The binder covers a patch made mostly of loops, edged by strands and a bit of helix, on a BsuPI-related putative proteinase inhibitor from Alkaliphilus. The patch mixes methionines and prolines with charged side chains.

The target, possibly one domain of the full protein, is: MKLVGGYEKESNGIEINFQLENMLNNSVSLTFPSGQQYEIYIVNDGGEEVYRYSEDRFFTMAMMMKQLEPGERLSWKEVWNYTNKAGQKLTNGQYKVYVELKAMADDPGIVSRSNLQLTLELNI

The starting antibody Fv is: VH: QVQLQESGPGLVKPSQTLSLTCTVSGGSISAGNAWWSWIRQPPGKGLEWIGVIVIDLAKNYSPSLKSRVSISWDTSKNQFSLKLSSVTPADTAVYYCARSRLLNRQLAIDYWGQGTMVTVSS VL: QSALTQPPSVSGTPGQSVTISCAGANNDIGDGYGVSWYQQLPGTAPKLMIYKDSNRPSGIPDRFSGSKSGNTASLTISGLQAEDEADYYCASFFKNFLWVFGTGTKLTVL

Folding the sequences together gives this model.
Amino acid sequence: MKLVGGYEKESNGIEINFQLENMLNNSVSLTFPSGQQYEIYIVNDGGEEVYRYSEDRFFTMAMMMKQLEPGERLSWKEVWNYTNKAGQKLTNGQYKVYVELKAMADDPGIVSRSNLQLTLELNI
Amino acid sequence: QVQLQESGPGLVKPSQTLSLTCTVSGGSISAGNAWWSWIRQPPGKGLEWIGVIVIDLAKNYSPSLKSRVSISWDTSKNQFSLKLSSVTPADTAVYYCARSRLLNRQLAIDYWGQGTMVTVSS
Amino acid sequence: QSALTQPPSVSGTPGQSVTISCAGANNDIGDGYGVSWYQQLPGTAPKLMIYKDSNRPSGIPDRFSGSKSGNTASLTISGLQAEDEADYYCASFFKNFLWVFGTGTKLTVL
Repeated sequence: MKLVGGYEKESNGIEINFQLENMLNNSVSLTFPSGQQYEIYIVNDGGEEVYRYSEDRFFTMAMMMKQLEPGERLSWKEVWNYTNKAGQKLTNGQYKVYVELKAMADDPGIVSRSNLQLTLELNI
Repeated sequence: QVQLQESGPGLVKPSQTLSLTCTVSGGSISAGNAWWSWIRQPPGKGLEWIGVIVIDLAKNYSPSLKSRVSISWDTSKNQFSLKLSSVTPADTAVYYCARSRLLNRQLAIDYWGQGTMVTVSS
Repeated sequence: QSALTQPPSVSGTPGQSVTISCAGANNDIGDGYGVSWYQQLPGTAPKLMIYKDSNRPSGIPDRFSGSKSGNTASLTISGLQAEDEADYYCASFFKNFLWVFGTGTKLTVL
């Protein structure tokens, strides 16, 4: 099983959609150590981080355990409005969107950390 | 087999920062399903949890120590470390590093270091 | 973050069974995550004896057994032996990402 996703451009930003589906024949157990289920950060071609999902958010410290049956899927979406951390509207350029689930599997031999990560190429 | 070994000074003066390192062998600190803790035991007293980390995912500290404690790691040395600032004689204890894993969906401490005695005295 | 309450001491003679209790406030015991038990022999680090209320890790003798009923967990040692003389701690990991240890019980074998 592997985190997959993409984005759709909208008039003043992008909608980032990502999902994890259990394509195995057995149940998979995931643990989210805190209320932060994922992280998204966006980096320009100069290596500067222009967006981080968690920067202005607070999360509970509540651990969650989820069990995915065969064929079961978890799905998420987030919006970025093309603004950097100073509030400036970004124009044309190349960006990388990094998406990470903040989760771990009970058996890392079945689901690795790289299976829970996704990189998207974005041109504005 | 995973083994944990604490290292650091055995004597620290009041108001200084206690600094301990746990060296892990027989496994990676970045291994999945691994939770790394510091636990202490004052002489003649019970076990007290200090804090826990899951590398790159989460960390938390005991509320009574949170303002003075931090835990860090160095994957190249396969180590994680404890810093406890502004120590007093009440921080005198044996300090243990430990690994926890989810065993049948319950977090349990399956490996402990040998412990290192730290005395806080002038 | 309330402590888990254990009796300060228990004692028994070789061959007897002893039970050590571990009680939380209200629904604190395990909170669905279970209780684990640790043996600390004099001068040594603790050792995992029981996890998730009643499971034994490989290498732990079956005379060590655990149970949970309501908000109380119990460790029972049957066929008591002199080498069982130690301190015993229960522990639980709460959903607010905190470890809580029991107050500890000294077992004396007479």

All structures here, and the effects of all substitutions, are computed rather than measured. Antibody residues carry H: or L: for the heavy or light chain and are numbered sequentially along each; target residues have no prefix. Each candidate is made from, and compared with, the incumbent, the best design so far. The starting Fv has no reliable placement on the target, so its residues have no assignable contacts.

The first candidate combines H:G32I and H:A34P in CDR-H1 with H:L102F in CDR-H3. Predicted affinity decreases. The placement stays uncertain, and although isoleucine and proline both restrict a loop's backbone, no single substitution can be blamed.

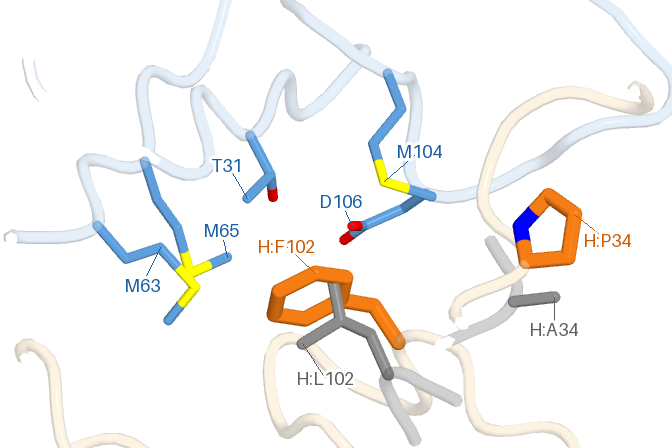
H:L102F and H:A34P with target Thr31, Met63, Met65, Met104 and Asp106; old side chains are gray, new ones orange and target residues blue. Each close-up shows one of several predicted models, with close polar atoms joined by dashes; the description keeps to bonds found in a majority of the models.

H:L57F puts an aromatic ring in place of a CDR-H2 leucine with no known partner. The calculation disfavors it. The Fv still does not settle, leaving no contacts to explain the result.

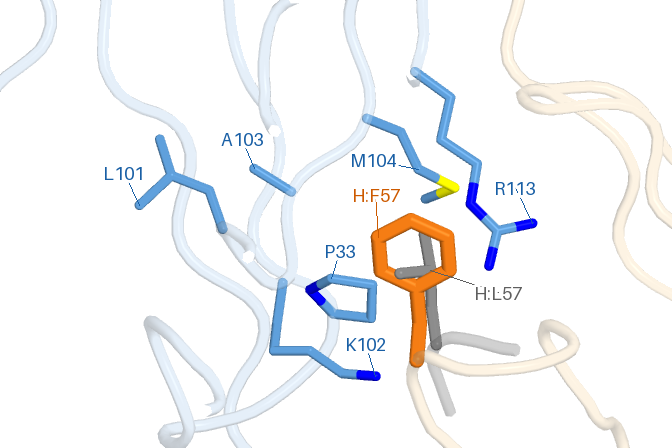
H:L57F with target Pro33, Lys102, Met104 and Arg113.

H:L57S and H:L102Q make two leucines polar, one in CDR-H2 and one in CDR-H3. The pair is predicted to impair binding. Lost hydrophobic surface could matter, but no dependable pose emerges to show it.

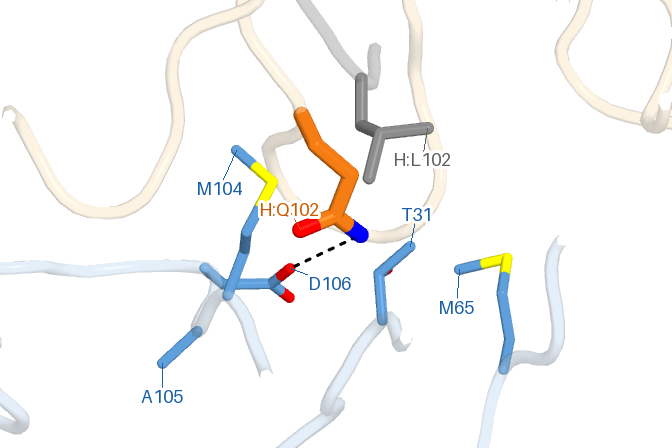
H:L102Q with target Thr31, Met65, Met104 and Asp106.

Next, H:A34F in CDR-H1 and L:Y33W in CDR-L1 enlarge two side chains whose surroundings are undefined. Predicted affinity falls. The complex remains unresolved, and the two effects cannot be separated.

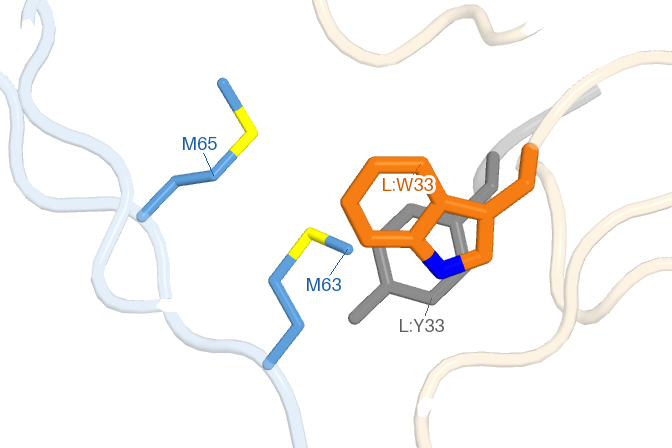
L:Y33W with target Met63 and Met65.

H:D56R reverses a charge in CDR-H2, again at a residue without an established partner. It is disfavored by the calculation, and the still uncertain placement offers no reason.

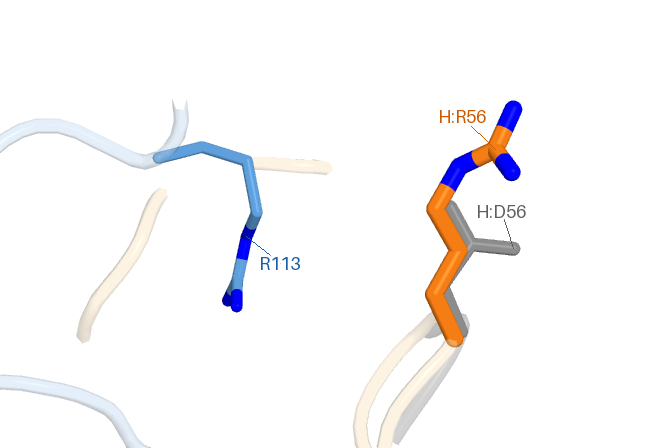
H:D56R with target Arg113.

L:F97G removes the side chain of a CDR-L3 phenylalanine that has no assignable contacts. Predicted affinity increases, and this candidate becomes the incumbent. The Fv now takes a defined position, with L:Gly97 just grazing Met61. So light a contact hardly explains the gain; more likely the ring was in the way, or glycine lets the loop adopt a more suitable shape.

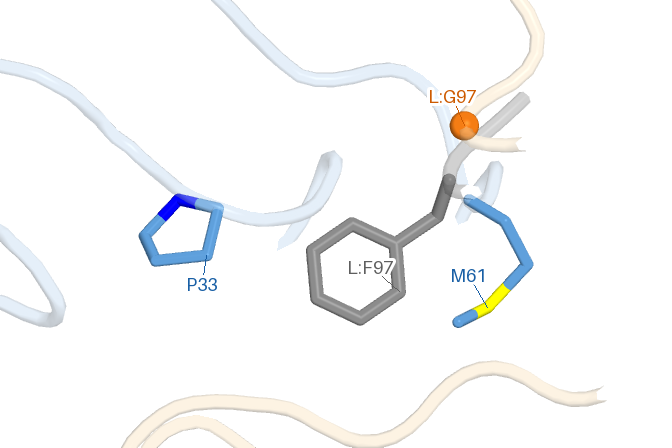
L:F97G with target Pro33 and Met61.

H:W35M replaces a CDR-H1 tryptophan that rests against Pro33, Met63 and Met104. The substitution is predicted to improve binding and is kept. The methionine lies against Met104, while H:Val52 and H:Ala58 gain Met61 and H:Leu102 gains Met104. In exchange, H:Val54 leaves Pro33, L:Tyr33 leaves Met65, and H:Arg105 loses a hydrogen bond to Ser29. A slimmer, flexible side chain probably lets neighboring residues close around the target's methionines.

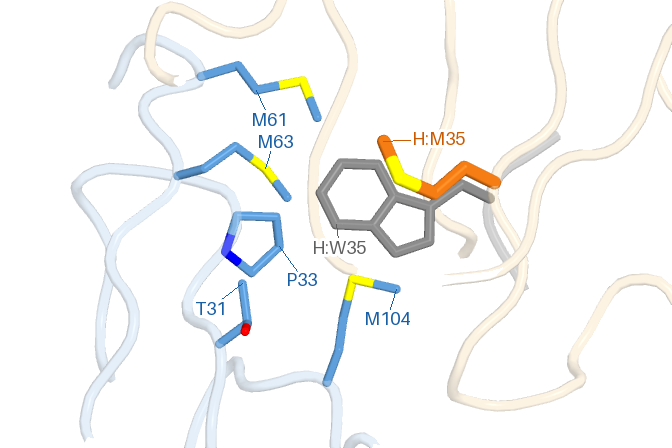
H:W35M with target Pro33, Met61, Met63 and Met104.

The following candidate carries H:L57Y, H:L103Y and H:Q106H. H:Leu57 packs against Pro33, Lys102 and Met104; in CDR-H3, H:Leu103 only brushes Asp106 and H:Gln106 has no lasting contact. The calculation favors the set, and all three enter the incumbent. H:Tyr57 spans Pro33, Glu100, Lys102, Ala103 and Arg113 and hydrogen-bonds to Glu100, while the CDR-H3 replacements stay as peripheral as before. CDR-H1 gains hydrogen bonds, from the H:Ser30 backbone to Arg113, between the backbones of H:Gly32 and Ala105, and from H:Asn33 to the Asp106 backbone. H:Leu102 loses Thr31. The tyrosine's reach and the better seated CDR-H1 are plausible causes, but no substitution is tested alone.

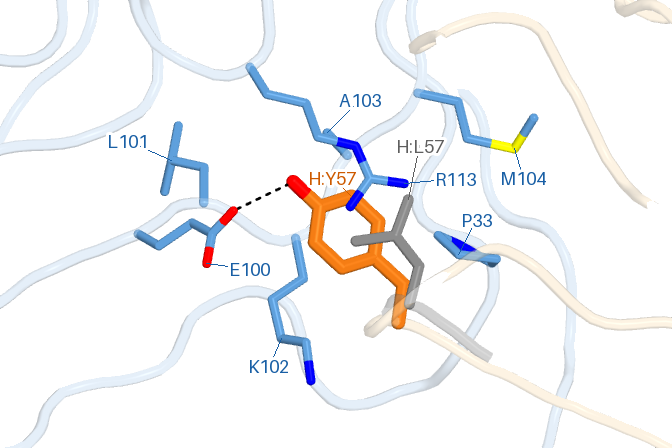
H:L57Y with target Pro33, Glu100, Lys102, Ala103, Met104 and Arg113.

H:Y57I gives up that tyrosine and its bond to Glu100. It comes with H:N104S in CDR-H3, where the asparagine hydrogen-bonds to Ser29 and, through its backbone, to Asp106. Predicted affinity rises, and both are carried forward. H:Ile57 keeps Pro33, Lys102 and Arg113, and H:Ser104 hydrogen-bonds to Asp106. H:Asp56 forms a salt bridge with Lys102, though it also nears the like-charged Glu100. H:Met35 and H:Ala58 lose Met61, and H:Val54 loses a contact with Pro33. The salt bridge and the serine's bond may outweigh these losses, although the credit cannot be divided.

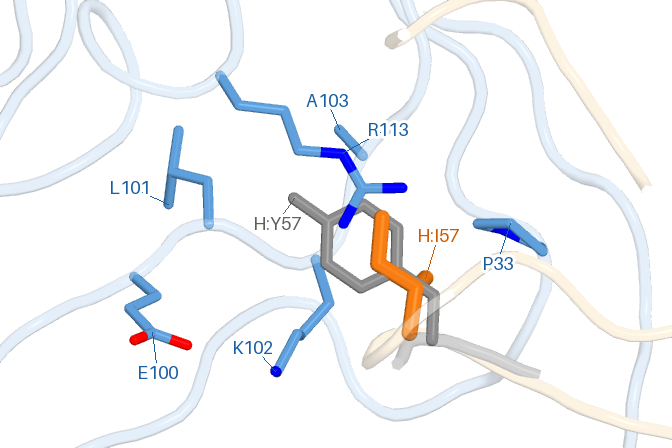
H:Y57I with target Pro33, Glu100, Lys102 and Arg113.

H:A58H enlarges a CDR-H2 alanine that sits against Pro33. It is predicted to impair binding, so the alanine stays. The histidine touches both Pro33 and Met61, but H:Val52 loses Met61, and H:Asp56 moves away from both Lys102 and Glu100. The ring seems to displace the loop, gaining a contact at its neighbors' expense.

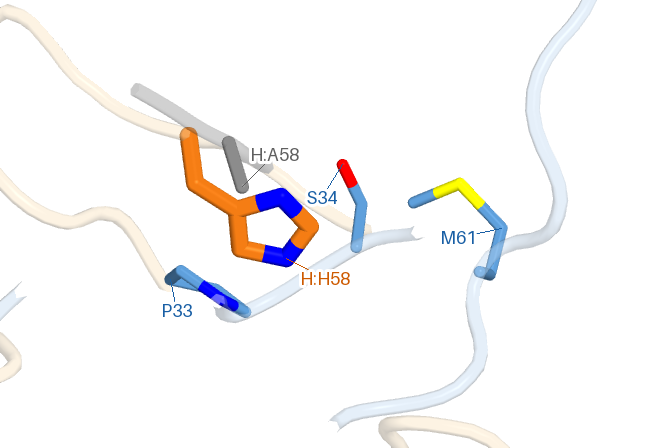
H:A58H with target Pro33, Ser34 and Met61.

H:N33Y changes the CDR-H1 asparagine that nestles against Asp106 and Pro108. Predicted affinity drops sharply, and the Fv no longer has a reliable placement. A tyrosine may be too bulky where CDR-H1 runs so close to the target's backbone.

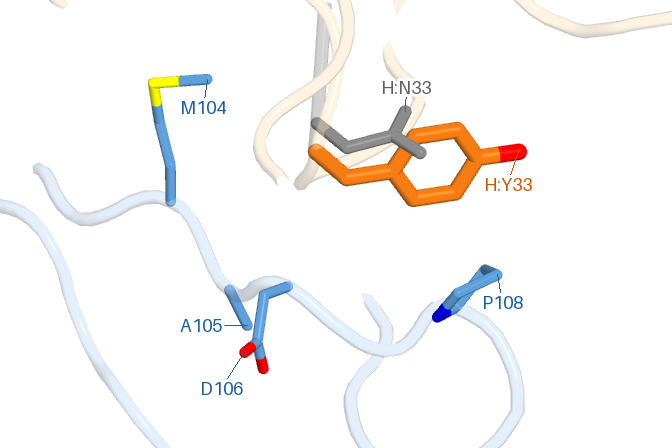
H:N33Y with target Met104, Ala105, Asp106 and Pro108.

H:I57Y and H:A58H together replace the isoleucine on Pro33, Lys102 and Arg113 and the alanine on Pro33. The calculation strongly disfavors the pair. The tyrosine hydrogen-bonds to the Leu101 backbone and, through its own backbone, to Lys102, and it packs on Lys102 and Arg113 but not Pro33. The histidine again takes Pro33 and Met61 as H:Val52 loses Met61. H:Asp56 switches its salt bridge from Lys102 to Arg113, and H:Val54 and H:Leu102 regain Pro33 and Thr31. Since the predicted loss exceeds that of H:A58H alone, tyrosine appears to add a cost here, perhaps because adjacent rings crowd the loop.

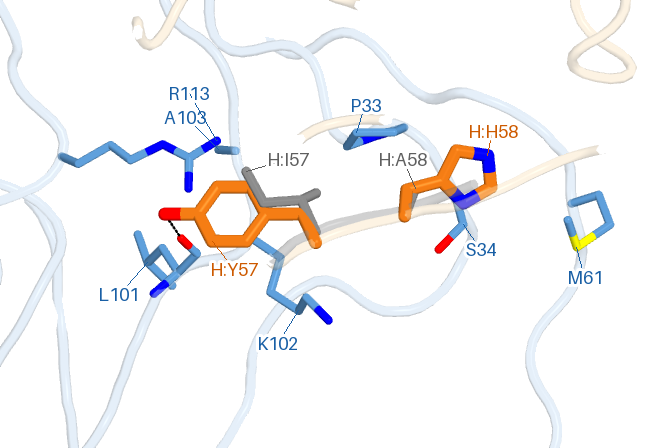
H:I57Y and H:A58H with target Pro33, Met61, Leu101, Lys102 and Arg113.

H:A34F, now on its own, alters an alanine that only skims Met104. A large decrease in predicted affinity follows, and the defined pose disappears. Light contact evidently need not mean spare room: the ring may disturb the shape of CDR-H1. Both earlier candidates that changed this alanine were also disfavored.

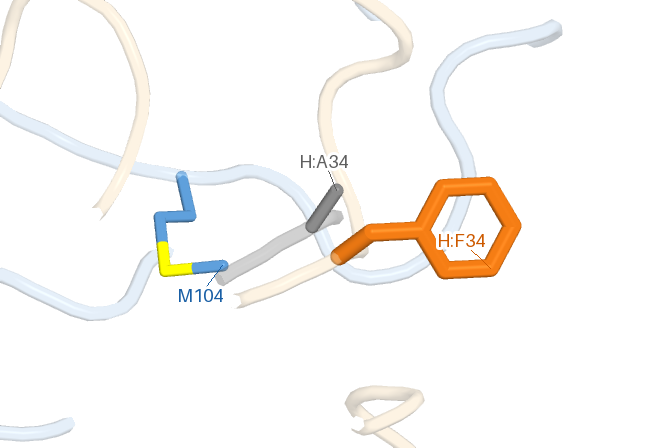
H:A34F with target Met104.

Another candidate joins H:N33Y, H:M35W and H:A58H. The outgoing asparagine touches Asp106 and Pro108, the methionine Met63 and Met104, and the alanine Pro33. The combination is predicted to impair binding severely. H:Tyr33 keeps only Pro108, H:Trp35 covers Pro33, Met63 and Met104, and H:His58 stays on Pro33. L:Tyr33 gains a hydrogen bond to the Met63 backbone, but the backbone bonds of H:Ser30 and H:Gly32 vanish, as does the contact of H:Val52 with Met61. Added bulk probably unseats CDR-H1; each of these residues also fares worse than its smaller alternative in a single substitution.

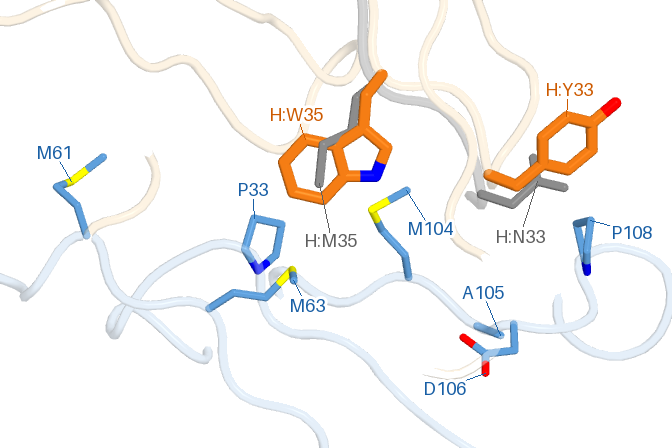
H:N33Y and H:M35W with target Pro33, Met63, Met104, Ala105, Asp106 and Pro108.

The best design overall is the incumbent, carrying L:F97G, H:W35M, H:L57I (by way of tyrosine), H:L103Y, H:N104S and H:Q106H. Its predicted affinity is far above that of the start, though its modelled interface is only moderately certain.

Its sequence is: VH: QVQLQESGPGLVKPSQTLSLTCTVSGGSISAGNAMWSWIRQPPGKGLEWIGVIVIDIAKNYSPSLKSRVSISWDTSKNQFSLKLSSVTPADTAVYYCARSRLYSRHLAIDYWGQGTMVTVSS VL: QSALTQPPSVSGTPGQSVTISCAGANNDIGDGYGVSWYQQLPGTAPKLMIYKDSNRPSGIPDRFSGSKSGNTASLTISGLQAEDEADYYCASFFKNGLWVFGTGTKLTVL

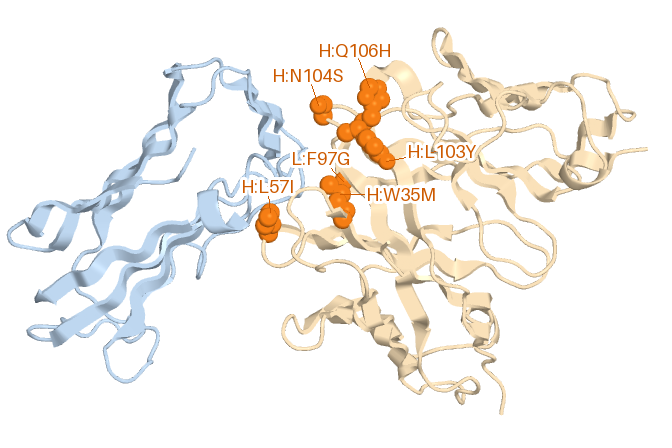
The whole final complex, with the target pale blue, the binder pale orange and side chains that differ from the start as orange spheres.

On this target, the predictions favor moderate-sized, mostly nonpolar side chains around the methionines. H:Met35, H:Val54 and H:Leu102 cover Met104; H:Val52 and H:Asn60 meet Met61; H:Met35, L:Tyr33 and L:Phe93 meet Met63; and H:Arg105 lies against Met65. Pro33 suits the compact H:Ile57 and H:Ala58. Among polar contacts, the favored design pairs H:Asp56 with Lys102 and H:Ser104 with Asp106, and makes backbone hydrogen bonds from H:Ser30 and H:Ile55 to Arg113, H:Gly32 to Ala105 and L:Lys95 to Met63. Many of these positions are never varied, so their roles rest on the model alone. The clearest preference is for keeping H:Asn33, H:Ala34, H:Met35, H:Ala58 and L:Gly97 and avoiding aromatic rings at those positions, even where a ring touches more of the target.